A phenylalanine flanked by aliphatic side chains, with charged residues nearby, marked the site examined on the target, a Chryseobacterium protein annotated as "transposase and inactivated derivatives" (possibly a single domain of it).

Target sequence: MIPDYKQIYTDILKEKFPEKLIDTAIRLKLESLHSAIDILKFNQLIFGEPEFTVGFNNQRLRSYDEESILKILRYQKKNELTNLQLSHHFKISRNTITKWKTIFKL

Starting minibinder, 67 residues: MSKEELKKLIKRARPLYKSLMIIAGSVVKKAIEEGKSPKEIERLEKLGNGSVINMFIYIEELEEKLQ

Predicted structure:
Amino acid sequence: MIPDYKQIYTDILKEKFPEKLIDTAIRLKLESLHSAIDILKFNQLIFGEPEFTVGFNNQRLRSYDEESILKILRYQKKNELTNLQLSHHFKISRNTITKWKTIFKL
Amino acid sequence: MSKEELKKLIKRARPLYKSLMIIAGSVVKKAIEEGKSPKEIERLEKLGNGSVINMFIYIEELEEKLQ
């Protein structure tokens, strides 16, 4: 079943990014989600780049990256995934996962 | 947002998350088949992986609001 991308992203914008609902450029792009690449680009547009790779403010980047990492590691534990399985699921290297676990003593 | 509205949003967001995982893979696969440069393939991989991670984190955030 193909998701109703327009409706779902409208709901997400209302919940998390209400200021972006009034942005004409965002509304126009939401109406033109035709291809797979359009959807990926739109998702990045509204959520921003993951905090792992972009930092305007080091304090915010560090806080957000830690929280995201912990959520990913909790997902691994909850679903009893090996590091290899987690690596394949999120496309994160096994070495990165091992480093995360060392840093957070998990 | 009410807890009922959050539950409905989570129900809608999960198929989107699954679709993003499929889309991320297919965009990279198509780029490889079309002979795109290694740099372009890397850019598409980061775009896809970032989108999947962002949606995963968002859904976890919504589920935490229900707790």

All structures and effects on binding described here were predicted computationally, not measured.

The binder engaged the target through two helices. In helix 1, Leu16, Ile23 and Val27 covered a surface that included target Tyr5, Ile8, Ala36 and Leu40. In helix 2, Asn54, Met55 and Tyr58 surrounded the target's phenylalanine, Phe47. Each variant was one substitution away from the parent, the best design at that point.

## Variant 1: Y58D

Y58D, in helix 2, made the modelled interaction much weaker. Tyr58 had rested against target Ile12, Glu15, Lys16 and Phe47 and hydrogen-bonded to Glu15, whereas the variant could not be placed reliably. Aspartate probably left that space unfilled and brought a negative charge near Glu15.

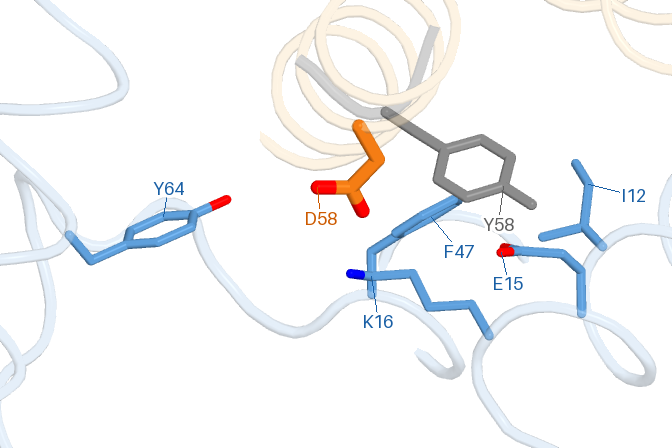
Y58D overlaid on the parent's pose, with the old side chain gray, the new one orange, and target Ile12, Glu15, Lys16 and Phe47 blue. Each close-up shows one of several predicted models, with close polar atoms joined by dashes; only those that persist from model to model count as bonds in the text.

## Variant 2: I57R

I57R was favored by the calculation and became the parent. In helix 2, Ile57 had touched target Ser68, while the longer, polar arginine hydrogen-bonded to the backbone of target Phe104. That bond may explain the gain, although the binder also moved and lost contacts, including hydrogen bonds to target His89 and Asn43.

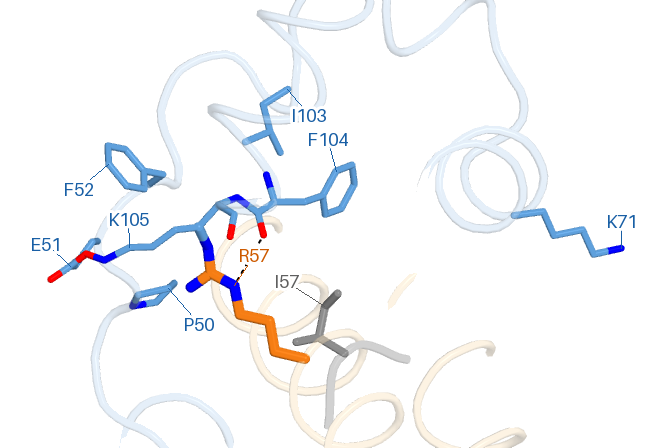
I57R with nearby target residues, including Pro50, Phe52, Lys71 and Phe104.

## Variant 3: E42M

The calculation strongly disfavored E42M. Glu42, in helix 2, had no persistent partner on the target, yet the variant yielded no dependable pose. The contacts did not explain this result.

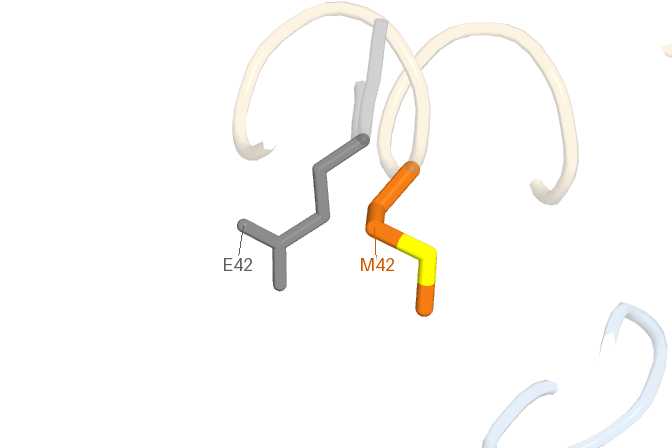
E42M overlaid on the parent's pose, with no target residue near enough to draw.

## Variant 4: P38D

P38D left the modelled interaction essentially unchanged and was not kept. The pose moved, but neither proline nor aspartate engaged the target from this position early in helix 2.

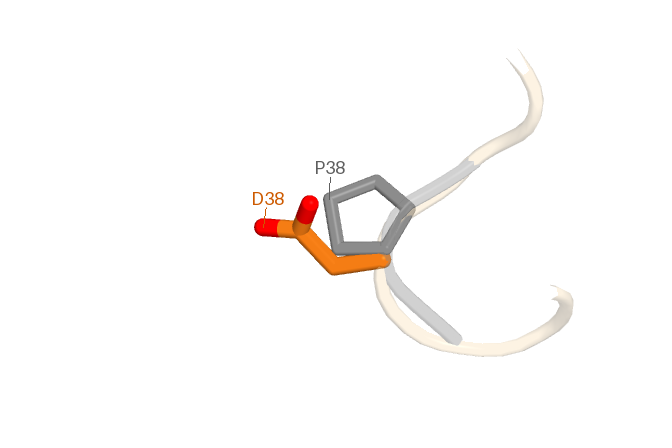
P38D, with the parent overlaid on the new pose and no target residue in range.

## Variant 5: K29N

K29N made no appreciable difference to the prediction, and the parent stood. Despite some repositioning of the binder, neither side chain formed a lasting target contact from this helix 1 site.

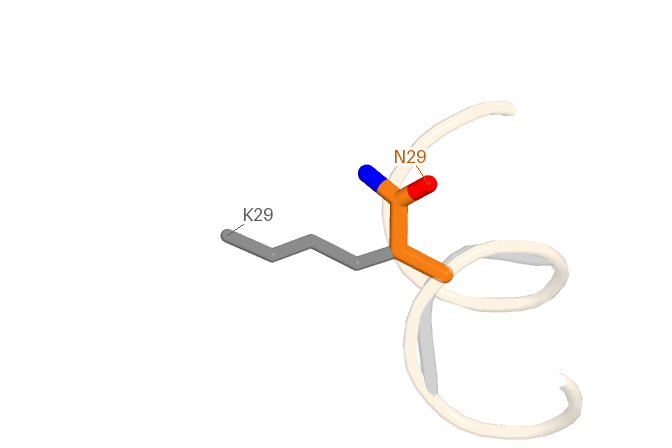
K29N, with the parent superimposed on the new pose and no target residue nearby.

## Variant 6: S51A

With S51A the modelled interaction became stronger, making I57R+S51A the parent. Ser51, in helix 2, had hydrogen-bonded to the backbone of target Leu40 and lain against target Asn43. Alanine kept only the Asn43 contact, in an adjusted pose. Its greater helix propensity and lower cost of burial may have outweighed the lost bond.

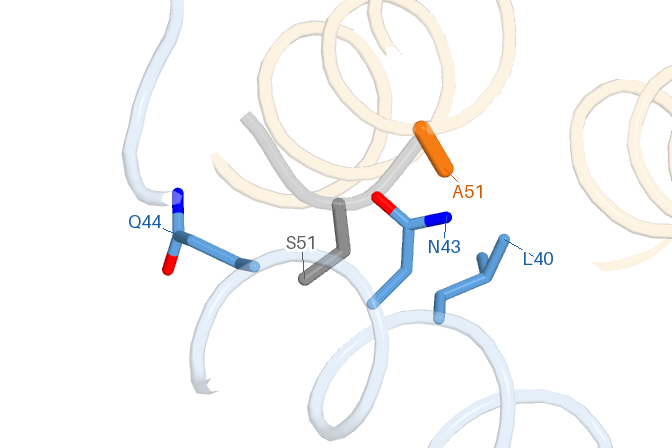
S51A beside target Leu40, Asn43 and Gln44.

## Variant 7: P38D

On the new parent, P38D was neither favored nor disfavored and was set aside. Position 38 again stayed off the interface. A change in pose separated binder Asn54 from target Pro50 at no evident cost.

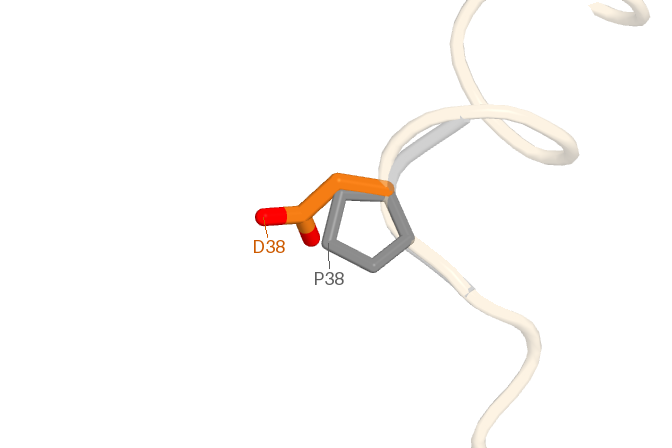
P38D, with the parent laid over the new pose and no target residue close by.

## Variant 8: E45A

E45A weakened the modelled interaction sharply. Glu45, in helix 2, had only grazed target His89, but the alanine variant had no reliable placement. So slight a contact did not account for so large a loss.

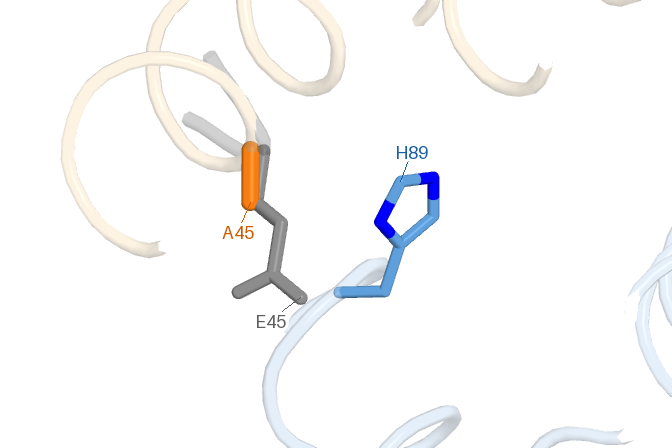
E45A overlaid on the parent's pose, near target His89.

## Variant 9: K46R

K46R performed about as well as the parent in the calculation and was not adopted. Lys46, in helix 2, had made no stable target contact. In a shifted pose, arginine brushed target Glu49 and Thr53, apparently too lightly to benefit from the glutamate's opposite charge.

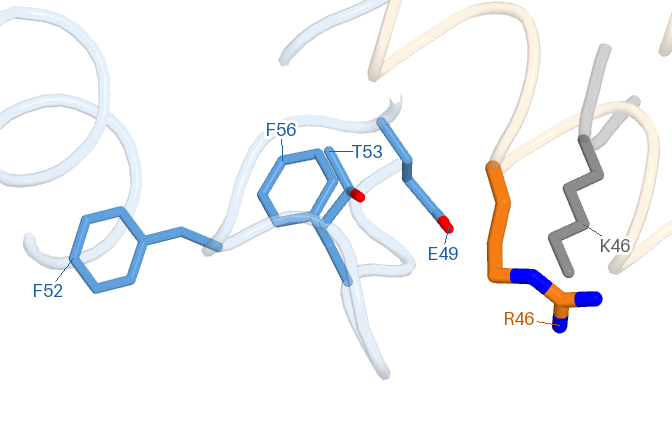
K46R with target Glu49, Phe52, Thr53 and Phe56.

## Variant 10: E42M

Repeated on the I57R+S51A parent, E42M left the modelled interaction about level and was not retained. The pose changed, but neither residue held a target contact. The contrast with variant 3 suggested that the earlier loss reflected the background or uncertainty in the prediction.

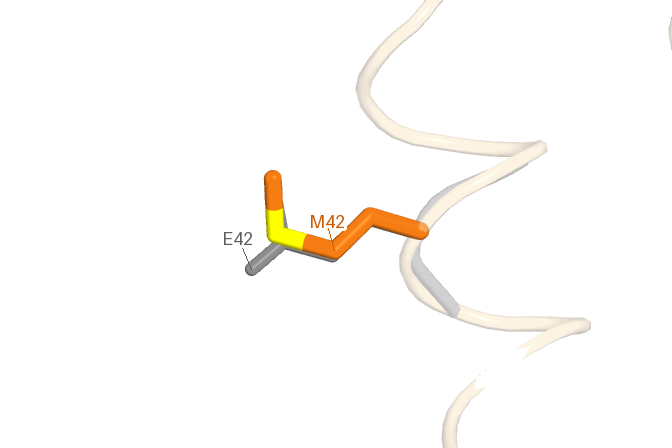
E42M, with the parent overlaid on the new pose and no target residue within reach.

## Variant 11: M55E

M55E was disfavored by the calculation. Met55, in helix 2, had nestled against target Ile12 and Phe47, whereas glutamate only skimmed Ile12. A carboxylate was probably a poor match for this nonpolar patch. The shifted pose brought binder Arg12 against target Ile8, which did not make up the loss.

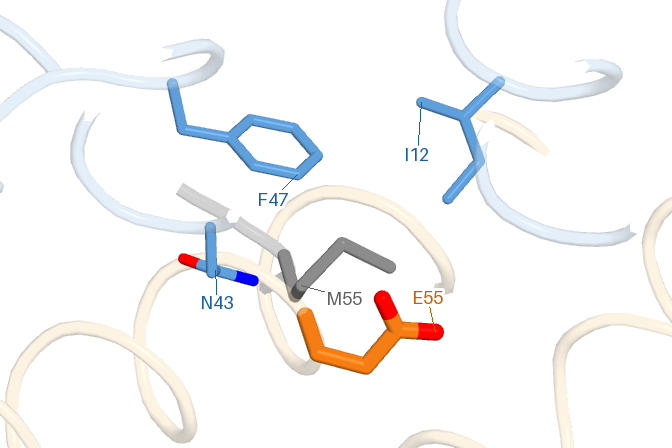
M55E among target Ile12, Asn43 and Phe47.

## Variant 12: Y58F

Y58F produced a much weaker modelled interaction. Phenylalanine retained the ring but lacked the hydroxyl that had bonded to target Glu15, and no trustworthy pose emerged. This implied that ring packing alone was insufficient at the border between nonpolar and charged target residues.

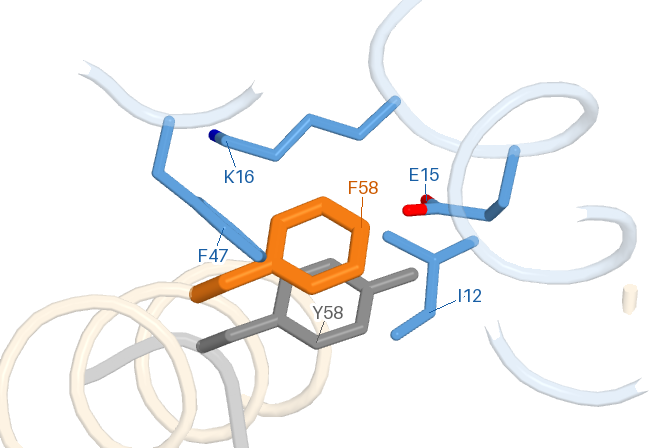
Y58F overlaid on the parent's pose, with target Ile12, Glu15, Lys16 and Phe47.

## Variant 13: I53P

I53P was heavily disfavored by the calculation. Ile53 had leaned on target Pro50, while proline met target Phe52 in an altered pose. Binder Asn54 lost its hydrogen bond to target Asn43, although the backbone of binder Ala51 gained one and binder Leu44 reached target Ile37. Proline, which lacks a backbone amide hydrogen, probably distorted helix 2.

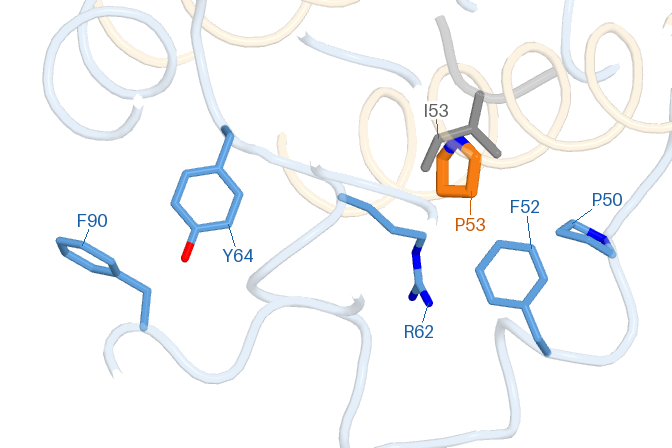
I53P with target Pro50, Phe52, Arg62, Tyr64 and Phe90.

## Variant 14: A13G

The modelled interaction became far weaker with A13G. Ala13 had made marginal contact with target Ile8, and glycine held none. As the pose moved, binder Leu16 parted from target Tyr9 and binder Met55 from target Phe47. Glycine's flexibility may have loosened helix 1 and the packing it supported.

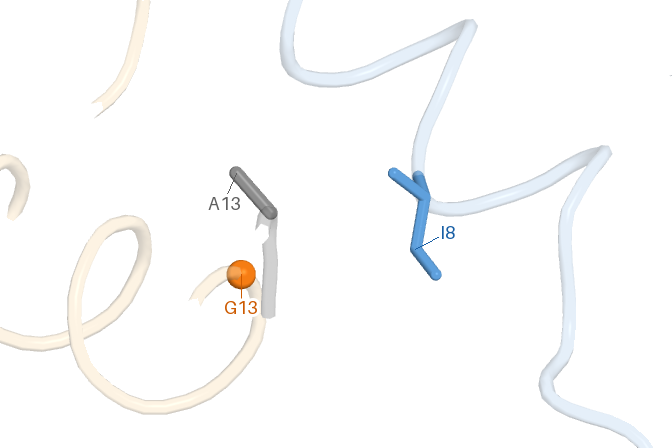
A13G next to target Ile8.

## Variant 15: Y58H

Y58H weakened the modelled interaction. Histidine stayed against target Ile12 and Phe47 but lost Lys16 and Glu15, including the hydrogen bond. In the shifted pose, binder Leu9 also lost its packing with target Glu15, as did binder Ser19 with target Tyr5. The penalty was milder than for aspartate or phenylalanine, perhaps because a polar ring partly reproduced tyrosine's mixed character.

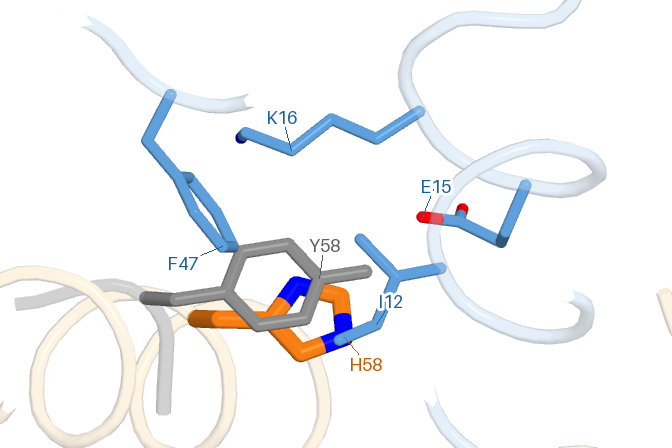
Y58H with target Ile12, Glu15, Lys16 and Phe47.

## Variant 16: N49T

The calculation was indifferent to N49T, so the parent remained. Asn49, in helix 2, had lost its contact with target Lys91 in variant 2, and threonine found no lasting partner as the binder moved.

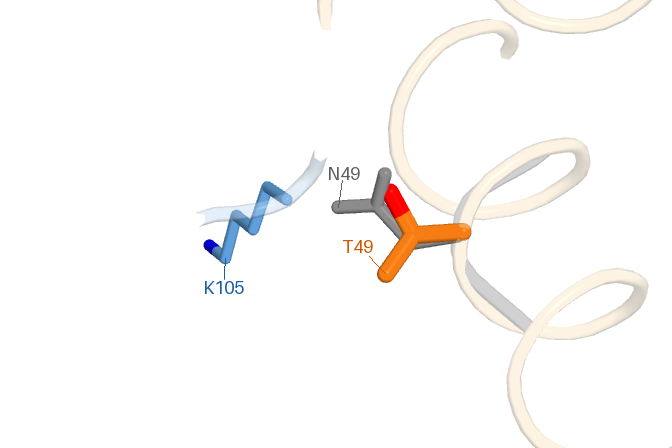
N49T near target Lys105, with the parent overlaid on the new pose.

## Variant 17: I23L

I23L had little effect on the modelled interaction and was not carried forward. Ile23, in helix 1, had covered target Tyr5, Ala36, Ile39 and Leu40. Leucine kept all but Leu40 in a shifted pose, suggesting that this nonpolar surface accepted either shape.

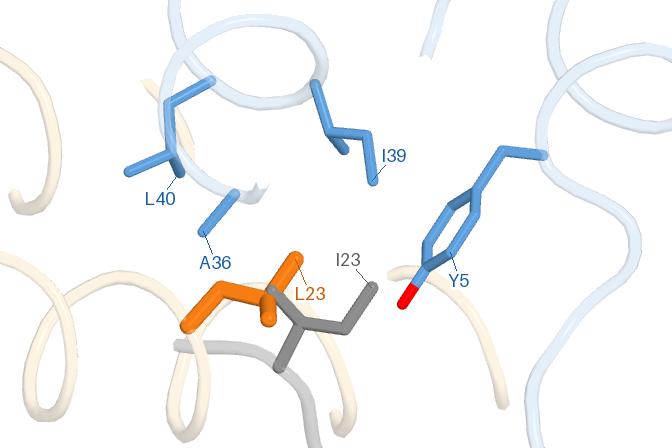
I23L against target Tyr5, Ala36, Ile39 and Leu40.

## The resulting design

The best design was I57R+S51A, which was favored over the start and had a confidently predicted interface.

Final sequence: MSKEELKKLIKRARPLYKSLMIIAGSVVKKAIEEGKSPKEIERLEKLGNGAVINMFRYIEELEEKLQ

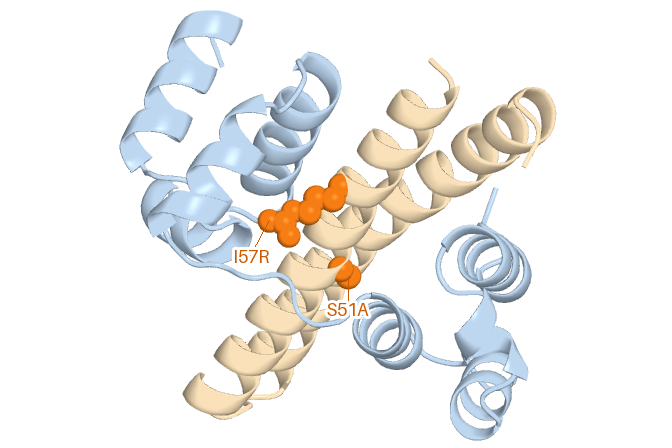
The final complex, with the target pale blue, the binder pale orange, and the I57R and S51A side chains as orange spheres.

The predictions favored a binder that covered target Ile12 and Phe47 with a nonpolar residue at position 55 and tyrosine at 58, whose hydroxyl also reached target Glu15. They preferred alanine to serine at binder position 51 and arginine to isoleucine at 57, although Arg57 was not among the final model's steady contacts.

Nonpolar binder residues at 16, 23, 27 and 47 covered the surface around target Tyr5 and Leu40, with isoleucine or leucine serving at 23. Binder Ser19 and Asn54 supplied hydrogen bonds, and binder Arg12, Glu61 and Lys65 formed salt bridges with target Asp11, Lys16 and Glu15, respectively. Of these positions, only 23 was varied.

The calculations argued against a negative charge at binder position 55 or 58, phenylalanine or histidine at 58, and the helix-weakening residues glycine at 13 and proline at 53. They also favored keeping binder Glu45 over alanine, for reasons the contacts left unclear.